The target is a phosphopantetheine-binding protein from Cyanophyceae.

Target sequence, possibly one domain of the protein: MSDTNQAKLFEILATVAETDVGKVSSEIDLTALGLSSIDVTEVMFEIEEEFLVEFPDQEDITKRFDGLKTVNDLLTIVNTLIAEKEGG

Starting nanobody, numbered sequentially rather than by an antibody scheme: EVQLVESGGGLVQAGESLRLSCAASGSVGIIKFAGWYRQPPGKQREGVAAILGSGSTHYAESVKGRFAISKANAKNTVYLQMNSLRPEDTAVYYCKVIIASGRYWGQGTQVTVSS

Structure prediction before any mutation:
Amino acid sequence: MSDTNQAKLFEILATVAETDVGKVSSEIDLTALGLSSIDVTEVMFEIEEEFLVEFPDQEDITKRFDGLKTVNDLLTIVNTLIAEKEGG
Amino acid sequence: EVQLVESGGGLVQAGESLRLSCAASGSVGIIKFAGWYRQPPGKQREGVAAILGSGSTHYAESVKGRFAISKANAKNTVYLQMNSLRPEDTAVYYCKVIIASGRYWGQGTQVTVSS
């Protein structure tokens, strides 16, 4: 199971948001963590480094996914990108 | 050990320009991510601009069209060009750099914009 991937994502979010990892849950909105657009850019960079994936352009994210509002939305995108890299 | 030194801050009048520099020393390698952040007096630090190793740039809405982030990899230096400065841009500006060895913050440089 990808509990390790979720744990790593939660740590990235908590670090960038400068909050306790215990306040991060899959159901919470990214905005509720206080993340600005530059903070989200930093989160995406940290994810790319941690999981060795590349996020598509923002337009492509909108087209390929149901949106990016919650932590679970972000996790879904990350798992999809990892699967594409490995399943190729 | 890596050290970041910001420079270029100061006191300017609204409408003027400043250019901030963030020079990294030590064993830096390739800059993977660099960002400028600012902390206005009595407020929380906020992101201003970011540049990725690819050269892709990102800006906070409040500074789009006025600020430009860039980097000179050969000099291990990150820049923030700040045009059309406003009093609300007054803050301590910090650079953050991410390289293979870790994440580093500068000590900050004061920018004060008078009306």

No binding was measured; every structure and outcome here is a prediction.

F33I with R103K is predicted to be unfavorable for binding. In the starting design, the first template, F33 of CDR1 packs against the target's E42 and F45, while R103 of CDR3 forms a salt bridge with the target's E46. The variant has no reliable pose, so neither mutation can be singled out, and the starting design stays.

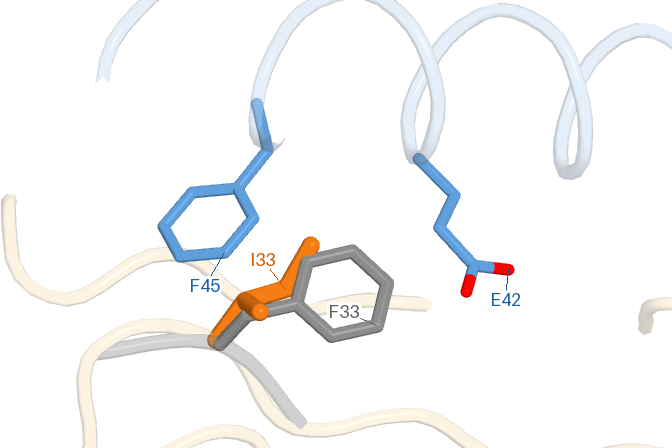
F33I, laid onto the template's pose near target E42 and F45, with the old side chain gray, the new one orange and target residues blue. These views use one predicted model apiece and draw its polar contacts as dashes; the description keeps to bonds found in a majority of the models.

Set against the template, I98L in CDR3 is predicted to match it. Isoleucine rests on the target's F45; leucine also reaches E42 and E46, and the backbone of binder G47 gains a hydrogen bond to target S36. The extra contacts bring no advantage, and I98 is retained.

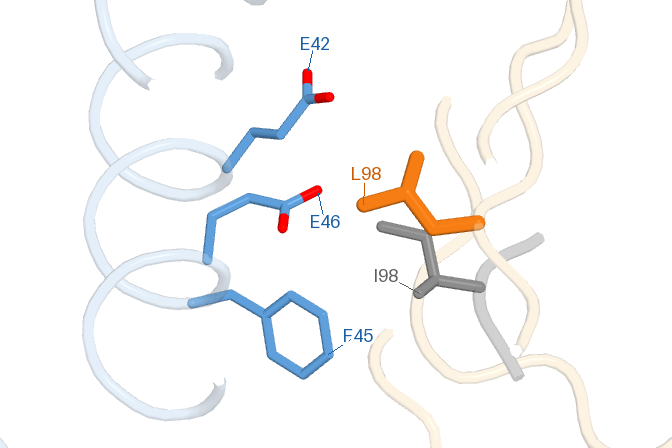
I98L with target E42, F45 and E46.

The I98H variant should bind about as well as the template. Histidine preserves the packing on target F45, touches E46 and hydrogen-bonds to E42, while binder A50 meets target I38. Covering F45 may be what matters here, since all three side chains do so. The template is unchanged.

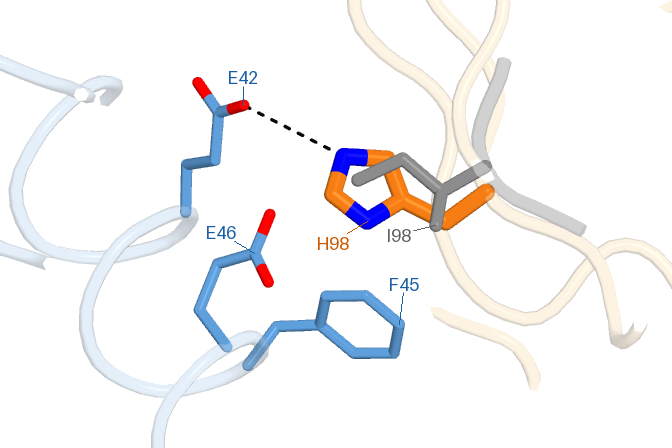
I98H with target E42, F45 and E46.

Y59F in CDR2 produces equivalent predicted binding. Both rings only graze the target's S37 and I38, which suggests that the tyrosine hydroxyl contributes little. The mutation is not adopted.

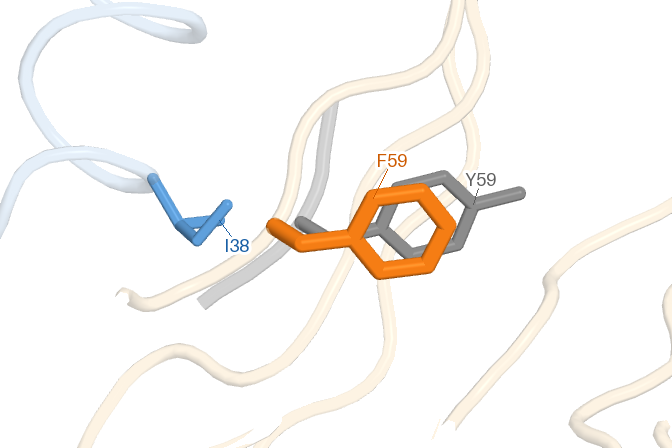
Y59F with target I38.

With F33T and R103H, the complex is expected to form far less readily. Small, polar threonine replaces the ring that lay on target E42 and F45, and a shorter, mostly uncharged histidine replaces the arginine paired with E46. Either could cost binding, but no dependable pose emerges to distinguish them. Both are discarded.

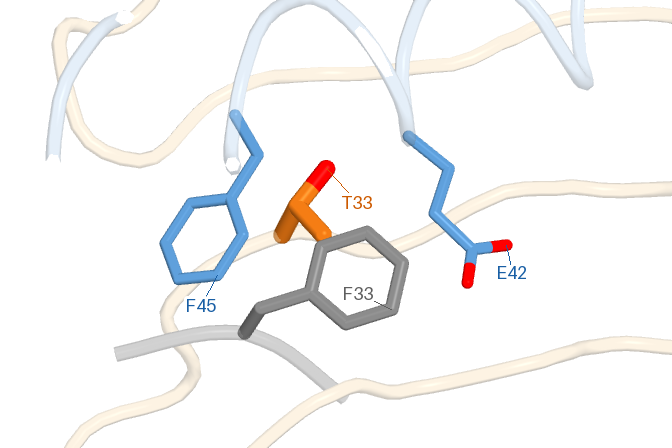
F33T with target E42 and F45.

G29S in CDR1 is predicted to be neutral for binding. Neither glycine nor serine makes a lasting contact with the target, and G29 remains.

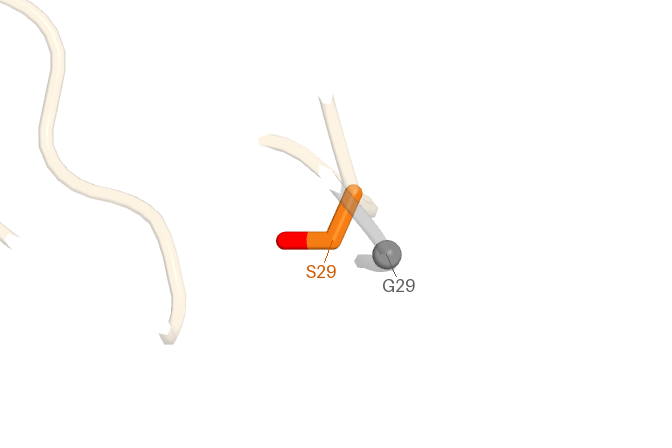
G29S, with no target residue near enough to draw.

R103Y underperforms the template in prediction and is dropped. Tyrosine cannot reproduce the salt bridge to target E46, and it introduces a bulky ring. The variant's pose is uncertain, leaving open whether charge or shape is responsible.

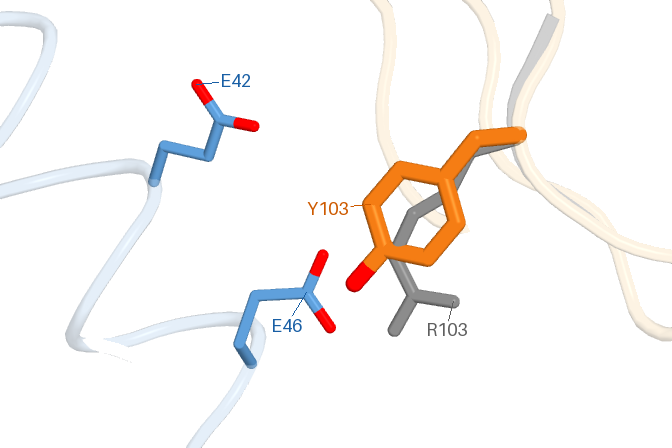
R103Y, laid onto the template's pose near target E42 and E46.

The variant combining K32N and L52F should bind less tightly than the template. K32 of CDR1 lays its aliphatic stem on target F45 and pairs its charge with E49, a dual role that short, neutral asparagine is ill suited to fill. L52 of CDR2 only brushes F45. Without a trustworthy pose the two effects cannot be separated, and neither mutation is kept.

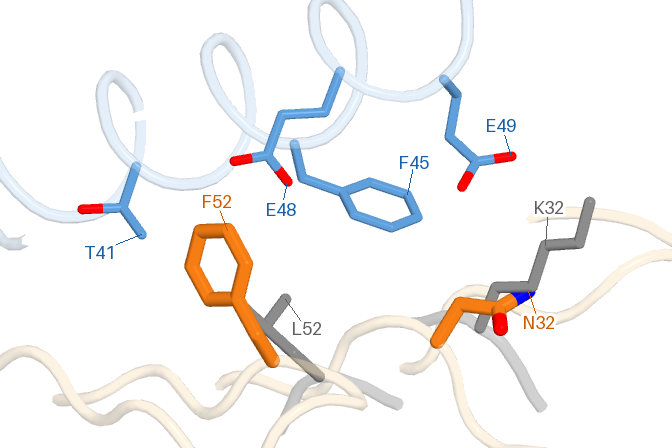
K32N and L52F with target T41, F45, E48 and E49.

Y59I gives predicted binding equivalent to the template's. The faint contact with target S37 disappears and that with I38 persists. An aromatic ring appears unnecessary at this marginal position, though Y59 stays.

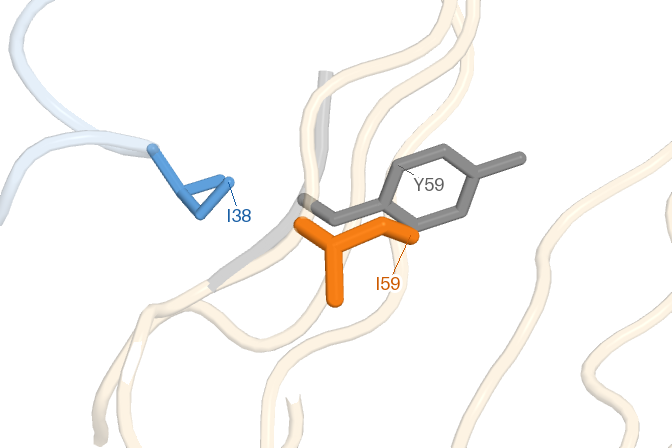
Y59I with target I38.

Upon H58F in CDR2, the complex is predicted to form more readily. Histidine packs only against target T41, whereas phenylalanine contacts T41, M44, D57, Q58 and I61. Its nonpolar ring plausibly suits the methionine and isoleucine better than a polar imidazole does. Nearby, binder S54 now packs on target E54, and binder S56 hydrogen-bonds to the backbone of target F55 and D57, drawing a target loop into the interface. This variant becomes the template.

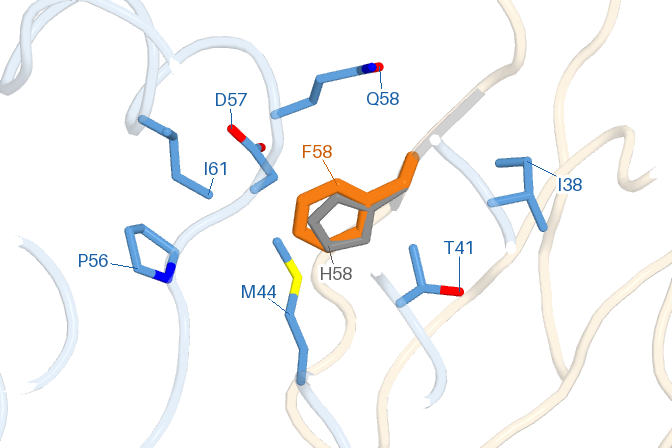
H58F, with the old binder laid onto the new pose, near target I38, T41, M44, P56, D57, Q58 and I61.

F58L is predicted to be strongly unfavorable for binding. Leucine keeps only target T41 of the ring's partners, and the pose shifts. The binder loses the packing of K32 on F45, A50 on T41 and S54 on E54. Its K96 gains contact with E42 and a salt bridge to E46, and its R45 pairs with E18, but these do not compensate. Hydrophobicity alone thus seems insufficient: the site appears to need a broad, nonpolar ring, and F58 is retained.

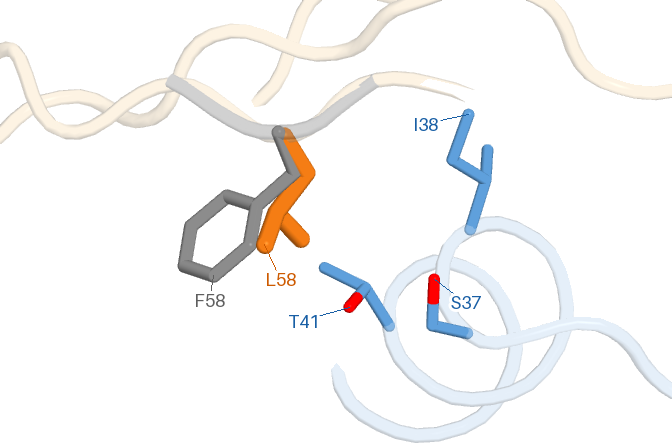
F58L, with the old binder laid onto the new pose, near target S37, I38 and T41.

S54H in CDR2 is predicted to outperform the template. Like serine, histidine packs on target E54, but it also reaches E48 with a hydrogen bond. A longer side chain able to donate a hydrogen bond probably suits this acidic patch. S54H joins H58F in the template.

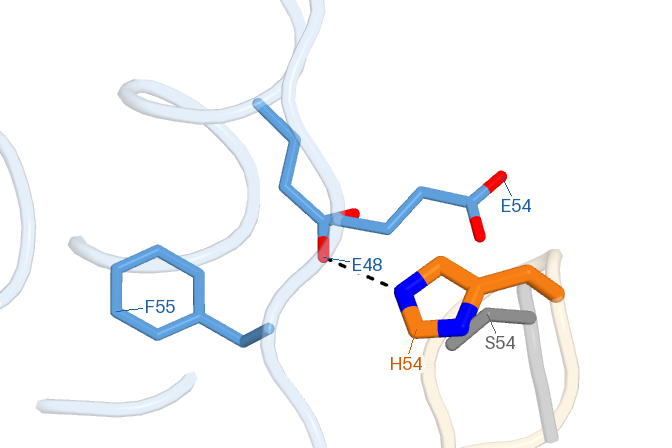
S54H with target E48, E54 and F55.

The G55K variant should bind less tightly than the template. This CDR2 glycine lies just within reach of target D57, yet lysine finds no stable partner despite its complementary charge. The contacts explain little; glycine may permit a backbone conformation that other residues strain. G55 stays.

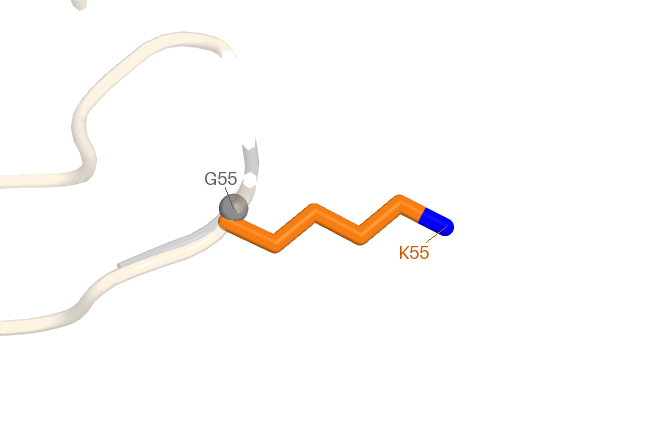
G55K, with no target residue near enough to draw.

G55L with I98L produces much looser predicted binding. Binder L98 still packs on target F45, but L55 makes no persistent contact, and its neighbors let go: H54 loses its packing on target E54, and S56 and T57 lose hydrogen bonds to target D57. Because I98L was neutral on the earlier template and G55K was also detrimental, replacing the glycine is the likelier cause. Neither mutation is carried forward.

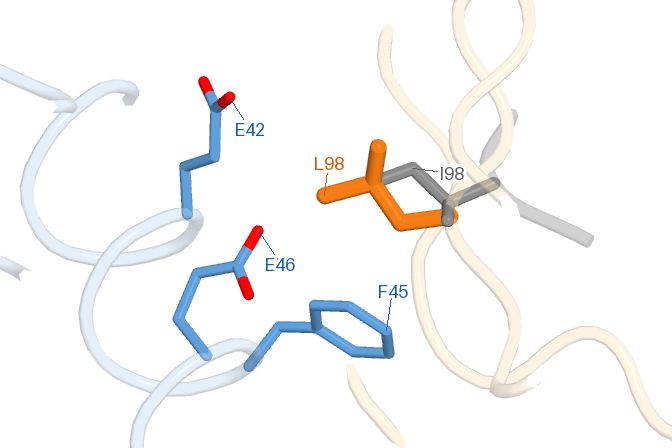
I98L with target E42, F45 and E46.

With L52Y, the complex is expected to form far less readily. Binder L52 packs on target F45 in this template, and tyrosine adds T41. However, binder H54 loses both its hydrogen bond to E48 and its packing on E54, and S56 loses its bond to the backbone of target F55. The larger ring may push CDR2 away from these partners, so leucine is kept.

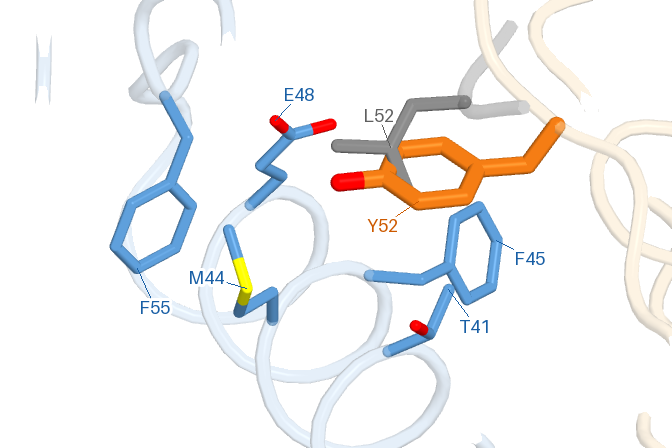
L52Y with target T41, M44, F45, E48 and F55.

G29S, now on the template carrying H58F and S54H, is again predicted to be neutral. The position still has no sustained contact with the target, and the mutation is left out.

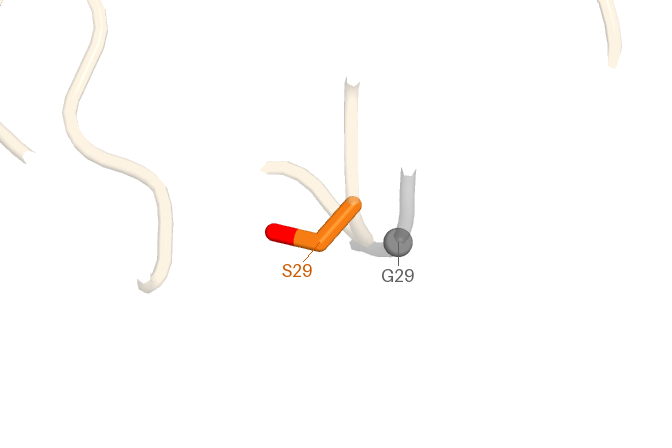
G29S, with no target residue close enough to show.

F33L with G53R is predicted to outperform the template. Leucine covers the same target residues as phenylalanine, namely T41, E42 and F45, while position 53 of CDR2 has no stable contact before or after. Binder K32 gains packing on target E49, and L52 on M44, although hydrogen bonds from H54 to E48 and from S56 to D57 are lost. Leucine may let its neighbors settle closer, or arginine may favor the acidic target from a distance; the contacts do not decide between them. Both mutations enter the template.

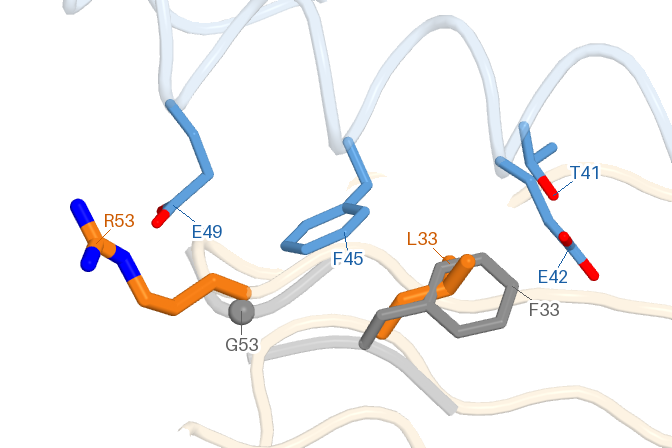
F33L and G53R with target T41, E42, F45 and E49.

The R103S variant should bind about as well as the template. Arginine here forms salt bridges with target E42 and E46, and serine makes no lasting contact. These bridges therefore appear dispensable on this template. The earlier setback with R103Y may reflect the bulk of tyrosine or a greater dependence on arginine in the starting design. R103 is retained.

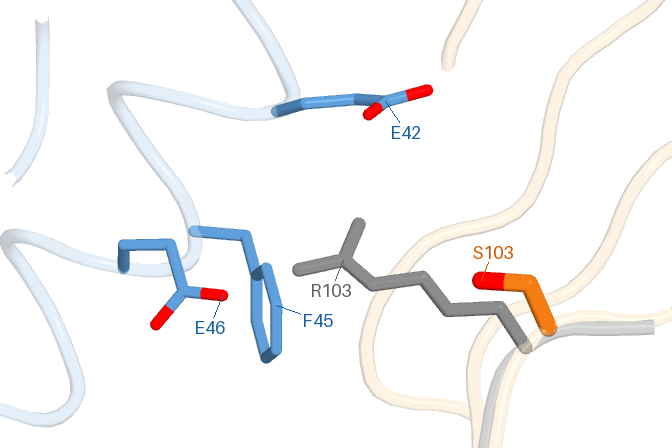
R103S with target E42, F45 and E46.

The best design overall carries F33L, G53R, S54H and H58F. It is predicted to bind far better than the starting nanobody, with a confidently modelled interface.

Final sequence: EVQLVESGGGLVQAGESLRLSCAASGSVGIIKLAGWYRQPPGKQREGVAAILRHGSTFYAESVKGRFAISKANAKNTVYLQMNSLRPEDTAVYYCKVIIASGRYWGQGTQVTVSS

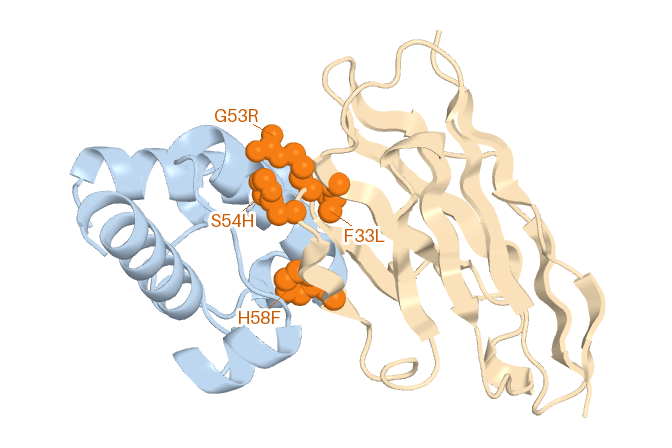
The final complex, with the target pale blue, the binder pale orange and side chains that differ from the start as orange spheres.

For this target, the predictions favor nonpolar packing on the helical face around T41, M44 and F45, edged with polar contacts. The clearest preference is for phenylalanine at binder position 58, spanning target T41, M44, D57, Q58 and I61; histidine and leucine both fall short. Binder L33, L52 and I98 surround target F45, with leucine or histidine also tolerated at 98. Along the target's loop, the predictions favor histidine at binder position 54, which in the final model packs on and hydrogen-bonds to E54. Binder S56 bonds to the backbone of target F55 and D57, and the backbones of binder T57 and Y59 bond to target Q58.

Binder K32 and K96 pair with target E49 and E42, and Y37 packs on I38 while hydrogen-bonding to E42, although none of these is tested alone. Positions 29 and 59 tolerate the replacements tried, and 103 accepts serine in the final design. The predictions disfavor replacing G55, placing an aromatic ring at 52 and, at least in the starting design, tyrosine at 103. Added contacts or charge are not enough in themselves: the favored designs keep CDR2 seated against the target's loop.